Designing a minibinder against microsporidian PSF1

The surface this binder covered on PSF1, a microsporidian subunit of the GINS DNA replication complex, was mostly helical. It mixed aromatic and aliphatic side chains with charged ones and took in the target's N-terminal loop.

Target sequence: MLFGEAGLCLLEDLRSDVLRPYRRLEIKAIEGENEHLDARMEEIKQLAGSGISEELSVNYVMMKYFKERNERILRSYKFHRSAALFDSFFSKKKTVGMLSHEEEEHAEKYSNMLREYLEPFKHIDFTVQAPPVQFFVQVITLRDCGVVMDEGDLIELKKDRIYFMKKNAIVHLIDSGFVRII

Starting binder, 94 residues: RRRRRRRRRALEIAVKFLKDFKKLDERFFDNGDDDDDDFLEQLKFKDKMFNFFLEFFNNGPSDGLFDVFDELEDFLDFDFDDFDRDRLERLLRR

Predicted structure:
Amino acid sequence: MLFGEAGLCLLEDLRSDVLRPYRRLEIKAIEGENEHLDARMEEIKQLAGSGISEELSVNYVMMKYFKERNERILRSYKFHRSAALFDSFFSKKKTVGMLSHEEEEHAEKYSNMLREYLEPFKHIDFTVQAPPVQFFVQVITLRDCGVVMDEGDLIELKKDRIYFMKKNAIVHLIDSGFVRII
Amino acid sequence: RRRRRRRRRALEIAVKFLKDFKKLDERFFDNGDDDDDDFLEQLKFKDKMFNFFLEFFNNGPSDGLFDVFDELEDFLDFDFDDFDRDRLERLLRR
């Protein structure tokens, strides 16, 4: 395996939105590359002694850059994996066989922490006693109302326009007299 | 000598390549300006070229490459703006 091939495998995973199996072998290969680069850089320091040639200096800089690149790839990979794991937790994606042991421990700790965060809301009855009765209403704006959020959509309400939207999104404007139900 | 000139030219290309490669990596990691599969293919090609230069420098050029490094010092000043130029210049100083 040439230097850089394992790092490219991680970079390919970084561009994927899908959580893929943990690349343990490639990570080990990258760590081995860095150990090799460290040994070679130390040899260059010893060969330089009290003097340094331009050849040794350029070779040293190239090795140092490649080592720093490998470290950046590893950090980016770990961050990407953590973000994908977080996302899979909310999307109920199956992660069996895709995580390292350390990632499984982190996922369990995160799951427990999230459960504790939701504990105050646990007594909120999601077996809803009655679903809220929310209807769309047709309204006319009497003045510019700015931007409102209607089910995740940002809607700009301009003066003297007719809108059809959920009453919940604009009840404060109805109460203020900015909008009138028609 | 032909071998001496080829080694000097290869060193010049390696320095320019390193600058371009570093800039490409910085765009990938810092900027998020990633387009498509062509970006990854450029990284694959750049990694292959890096391995070529790494092998070239590990085999060690002759003593004549020292003269190429003297000329390269001025070239490096222009090509390492985004790289640790002051550190490289200190390493190259005699």

All structures and binding effects here were computed, and none has been tested experimentally. Each variant was compared with the parent, meaning the best design up to that point.

Variant 1. L40Y, F53E and R94K made the binder far less sticky in the prediction. In the parent, binder Leu40 lay against target Glu12 and Arg15, Phe53 covered target Met62, and Arg94 had no lasting contact. The variant could not be placed reliably. A charge facing Met62 may have been costly, but the mutations were not separated.

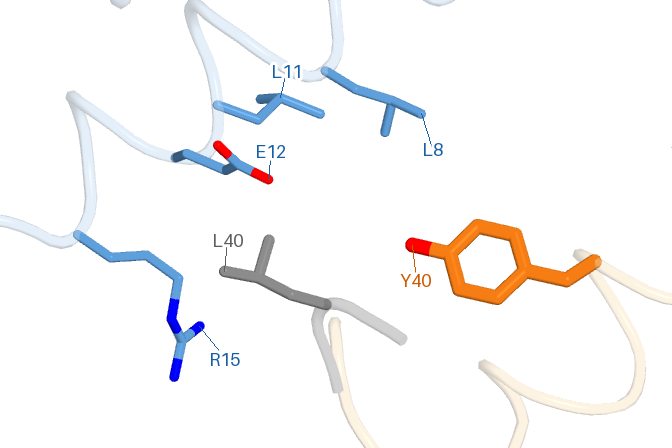
L40Y overlaid on the parent's pose near target Leu8, Leu11, Glu12 and Arg15, with the old side chain gray, the new one orange and target residues blue. Here and below, any dashes link polar atoms that lie close in one sampled model; some don't hold up in repeat predictions, and the text doesn't count them.

Variant 2. With L11F, L18E and P61A, the predicted binding outlook was strongly negative. Binder Leu11 and Pro61 had only grazed the target, whereas Leu18 nestled against target Val61, Met62 and Tyr65. No dependable pose emerged. A carboxylate on that nonpolar patch was the likeliest cause, since burying charge means stripping away its water.

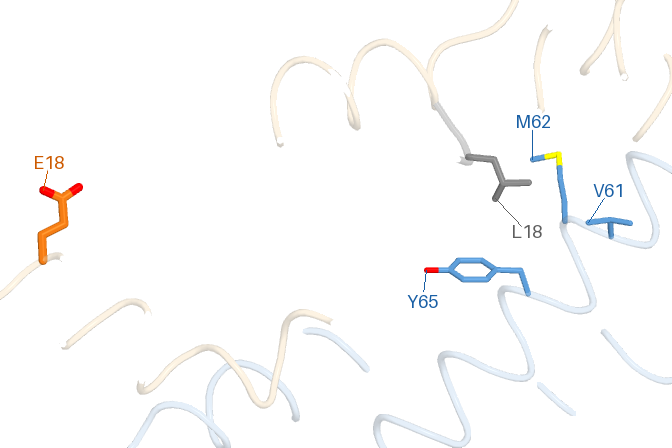
L18E overlaid on the parent's pose beside target Val61, Met62 and Tyr65.

Variant 3. Once L11T, D47V and N58D were made, the binder was predicted to grip much more tightly. Binder Val47 gave up the aspartate's salt bridge to target Arg69 but sat against Gly4 and Leu8, which plausibly suited a small nonpolar group. Binder Asp58 turned a hydrogen bond with target Arg40 into a salt bridge and also hydrogen-bonded to Asn59. Binder Thr11 settled against target Glu54 and Val58, and binder Val15 reached Val58 too. The mutations shared the credit, and this became the parent.

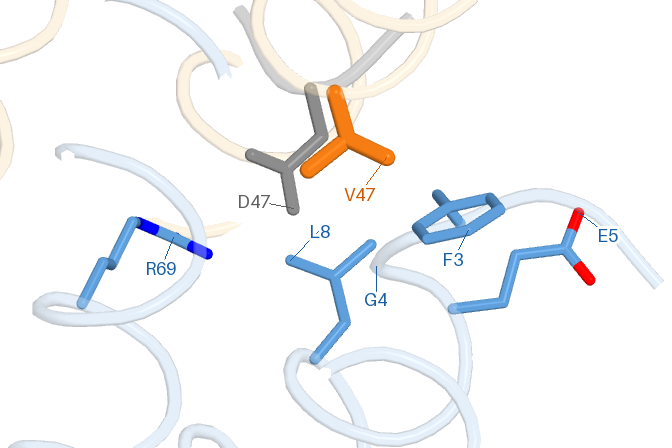
D47V among target Phe3, Gly4, Glu5, Leu8 and Arg69.

Variant 4. D25Y alone left the binder far inferior to the parent in predicted binding. Binder Asp25 had hydrogen-bonded to target Tyr65 and formed a salt bridge with Arg69. Tyrosine touched target Leu11 and hydrogen-bonded to Arg69, but lost both the charge pairing and the Tyr65 bond. Hydrogen bonds to target Arg15 and Asn59 also disappeared. The added bulk apparently could not replace a well-placed acid.

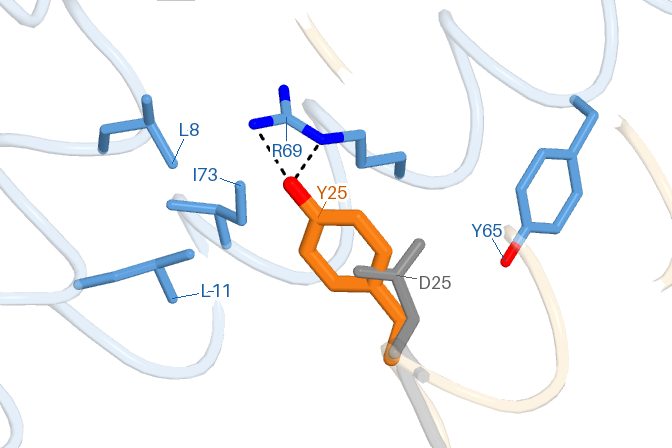
D25Y near target Leu11, Tyr65 and Arg69.

Variant 5. The binder carrying F28D, L54V and F57R showed a large loss of predicted affinity. Binder Phe28 had rested on target Leu11 and Arg15, Leu54 on Phe3 and Met63, and Phe57 on Glu55, Val58, Asn59 and Met62. Swapping aromatic rings for charges while shortening the leucine probably removed too much nonpolar contact, and the model found no convincing complex.

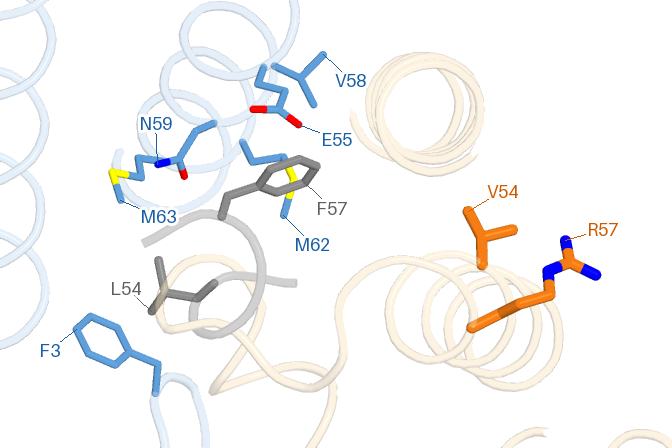
F57R and L54V overlaid on the parent's pose near target Phe3, Val58, Asn59, Met62 and Met63.

Variant 6. V15L made the binder neither more nor less sticky in the model. Leucine touched target Val58 just as valine had, and binder Thr11 added a hydrogen bond to target Glu54 and contact with Glu55. The position seemed to accept either aliphatic side chain, and the parent stayed.

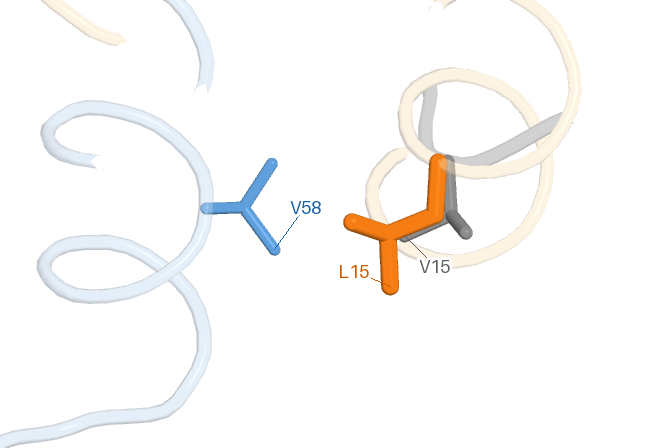
V15L beside target Val58.

Variant 7. For L40M, F50L and F53M, the computed binding outlook was neutral. Binder Met40 added target Arg15 to its contacts with Leu11 and Glu12, and Met53 still covered target Met62. Binder Leu50 kept target Phe66 but lost Phe3 and Met62, while binder Leu54 picked up Met62. These nonpolar swaps may have balanced out, and none was kept.

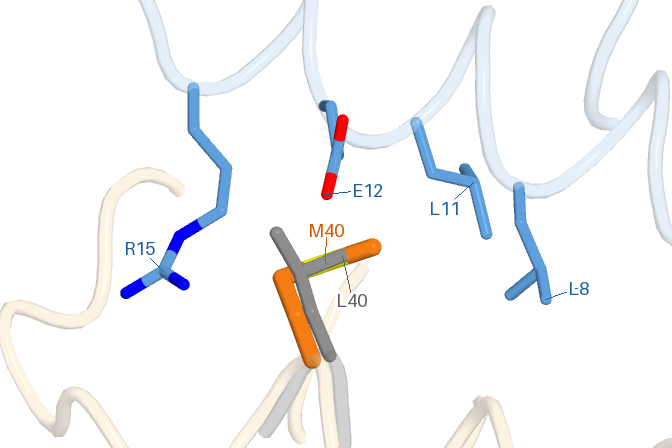
L40M near target Leu8, Leu11, Glu12 and Arg15.

Variant 8. With D25R, F29L and F57Q in place, the predicted grip was much looser, and no trustworthy pose remained. Arginine at binder position 25 replaced the partner of target Arg69 with a like charge, a plausible source of repulsion. The binder also lost Phe29's ring against target Leu11, Arg72 and Ile73, and Phe57's against Val58 and Met62.

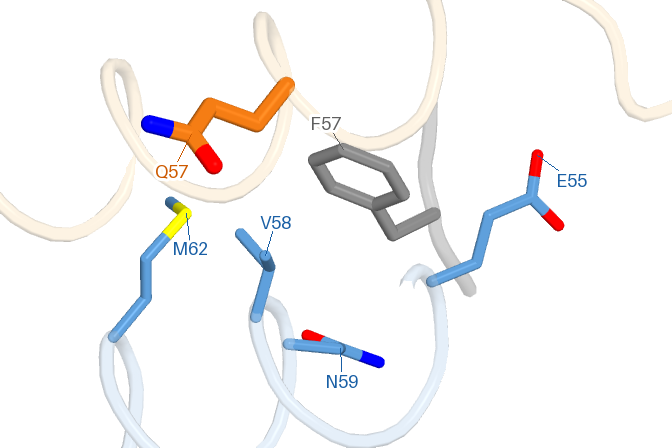
F57Q overlaid on the parent's pose near target Glu55, Val58, Asn59 and Met62.

Variant 9. F28M, L40R and L54Q left predicted binding on par with the parent. Binder Met28 preserved the contacts with target Leu11 and Arg15, and binder Arg40 formed a salt bridge with target Glu12. Binder Gln54 traded packing on target Phe3 and Met63 for hydrogen bonds to target Arg40 and Asn59. Polar gains perhaps offset the losses, and the parent stood.

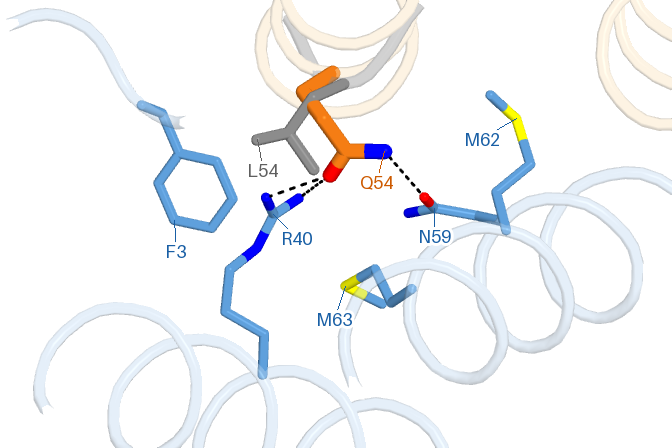
L54Q among target Phe3, Arg40, Asn59 and Met63.

Variant 10. F21S, F28W and V47N brought a steep drop in predicted affinity. Binder Phe21 had spanned target Tyr65, Phe66 and Arg69, but serine reached only Tyr65. Binder Trp28 made no stable contact. Binder Asn47 hydrogen-bonded to the target's Gly4 backbone and Arg69 but left Leu8. The new bonds apparently did not repay the lost packing.

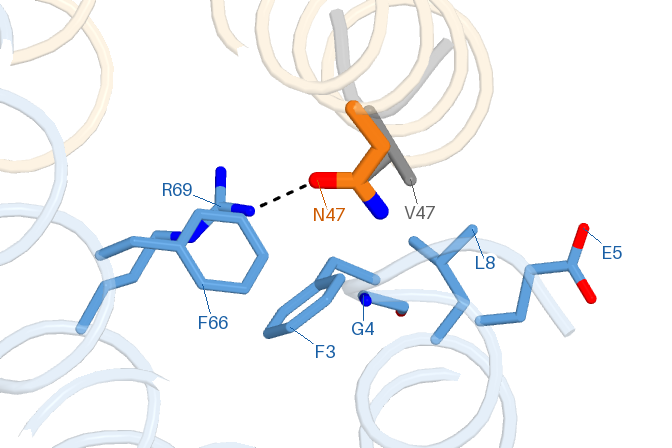
V47N near target Gly4, Leu8 and Arg69.

Variant 11. F28W, L40N and F57I rendered the binder stickier in the prediction. This time binder Trp28 lay on target Leu11 and Arg15, as phenylalanine had, suggesting that its fit depended on the other mutations. Binder Asn40 gave up target Leu11 and Glu12 and only brushed Arg15. Binder Ile57 kept target Asn59 and reached Met63, leaving Glu55, Val58 and Met62. Elsewhere, binder Phe17 met target Met62 and Asp58 hydrogen-bonded to target His36. No single cause stood out, and the whole set passed into the new parent.

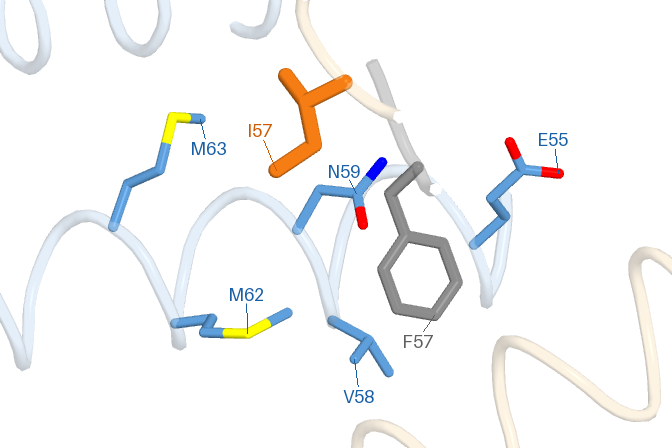
F57I near target Val58, Asn59, Met62 and Met63.

Variant 12. The modelled outlook for R8K, D25Q and L54V was very poor, with no reliable placement. Binder Arg8 had paired with target Glu54, and Leu54 had touched target Phe3. Lysine kept the positive charge, but valine had less reach, and neutral Gln25 could not form a salt bridge with target Arg69. That fitted the earlier signs that binder position 25 needed its acid.

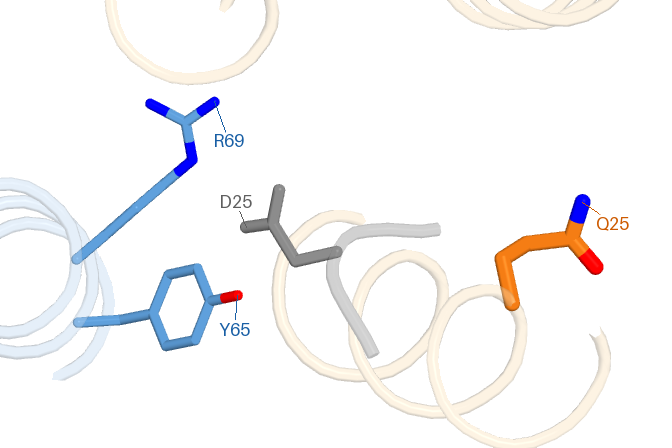
D25Q overlaid on the parent's pose beside target Tyr65 and Arg69.

Variant 13. After F29E, L54M and L72R, the binder was expected to hold on far more loosely. Binder Glu29 formed a salt bridge with target Arg72 but abandoned Leu11. Binder Met54 reached beyond target Phe3 to Leu37 and Met63, while binder position 72 stayed off the interface. The pose shifted, breaking contacts with target Glu55 and Val58. Losing the Phe29 ring may have unsettled it, though a charge at position 72 could also have disturbed the binder's fold.

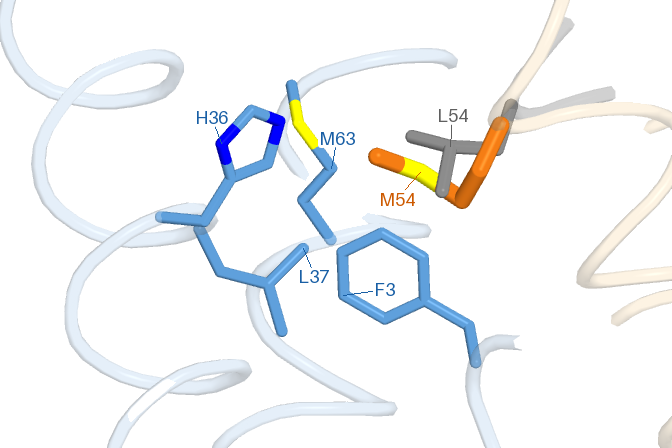
L54M among target Phe3, His36, Leu37 and Met63.

Variant 14. L18F, L43I and F56L put predicted binding far below the parent's, leaving the pose uncertain. Binder Leu18 had fitted against target Val61, Met62 and Tyr65, Leu43 against Leu8, and Phe56 against Glu55. All the replacements were nonpolar, so shape was the likelier problem, perhaps a ring too bulky for position 18.

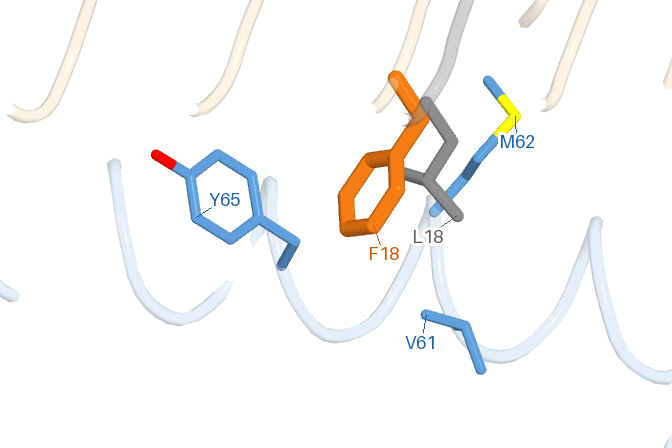
L18F overlaid on the parent's pose beside target Val61, Met62 and Tyr65.

Variant 15. L54M alone produced a gain in predicted affinity. Where binder Leu54 had touched only target Phe3, the longer, flexible methionine also reached Leu37 and Met63, and binder Phe50 gained contact with Leu37. Better filling of this nonpolar pocket probably explained the gain, and pointed to the companion mutations as the trouble in variant 13. This became the parent.

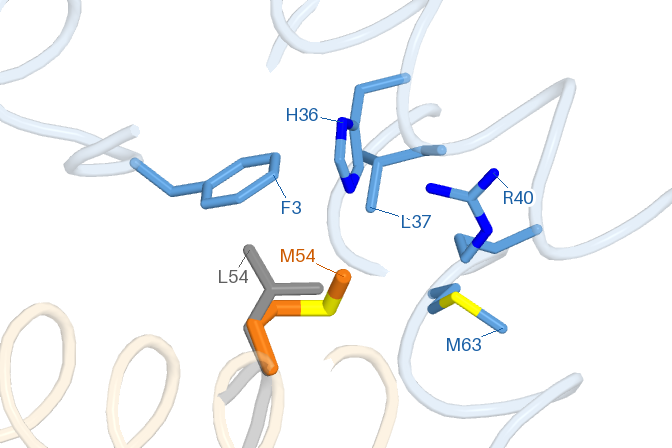
L54M near target Phe3, Leu37, Arg40 and Met63.

Variant 16. R6I, N40M and D74Q made the modelled binder much less sticky. Binder Asn40, which in this parent hydrogen-bonded to target Arg15, gave way to a methionine against Leu11 and Glu12. Binder positions 6 and 74 had no steady contacts before or after. The Phe50 contact with target Leu37 and the Asp58 bond to target His36 vanished. Since Met40 had been tolerated in variant 7, the contacts did not fully explain so large a drop.

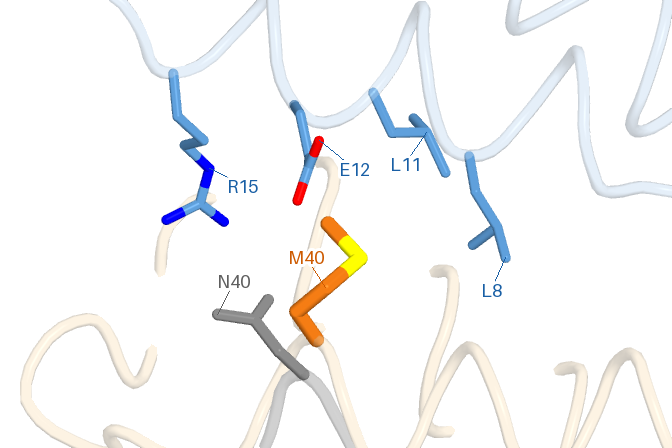
N40M near target Leu8, Leu11, Glu12 and Arg15.

Variant 17. For F50Y, the predicted binding outlook was sharply negative. Binder Phe50 had sat among target Phe3, Leu37, Met62 and Phe66, and tyrosine kept only Phe3 and Phe66. Its hydroxyl was probably unwelcome in this greasy pocket, which had tolerated leucine in variant 7.

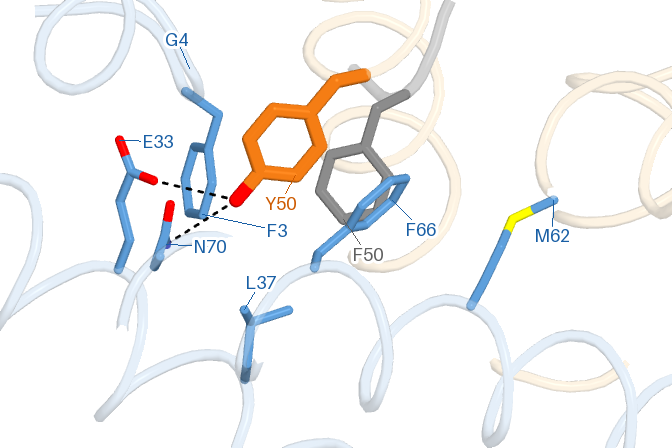
F50Y among target Phe3, Leu37, Met62 and Phe66.

The best design overall was variant 15, predicted to bind far better than the start. It carried L11T, F28W, L40N, D47V, L54M, F57I and N58D.

Final sequence: RRRRRRRRRATEIAVKFLKDFKKLDERWFDNGDDDDDDFNEQLKFKVKMFNFFMEFIDNGPSDGLFDVFDELEDFLDFDFDDFDRDRLERLLRR

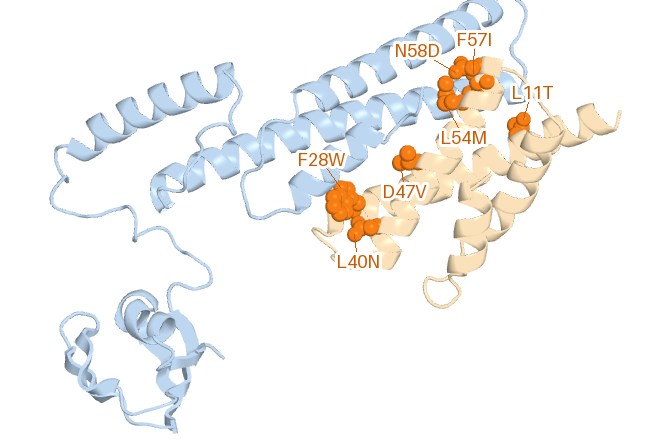
The final complex, with the target pale blue, the binder pale orange and side chains that differ from the start shown as orange spheres.

For this target, the predictions favored a nonpolar core with well-placed acids around it. On the binder's first helix, that meant Leu18 and Phe21 against the target patch around Tyr65, and large nonpolar residues at 28 and 29 over target Leu11. On the second, it meant a small Val47 by target Gly4 and Leu8, Phe50 and Met54 in the pocket lined by target Phe3 and Leu37, and nonpolar residues at 53 and 57 by target Met62 and Met63. Binder Asp25 paired with target Arg69, and Asp58 with target Arg40, while binder positions 15 and 40 allowed some variety.

The clearest changes to avoid were replacing Asp25 and adding a hydroxyl to Phe50. With less certainty, because these mutations came in groups, the predictions also disfavored charges at binder positions 18, 28, 29, 53 and 57, a ring at 18, and smaller side chains at 21 and 54.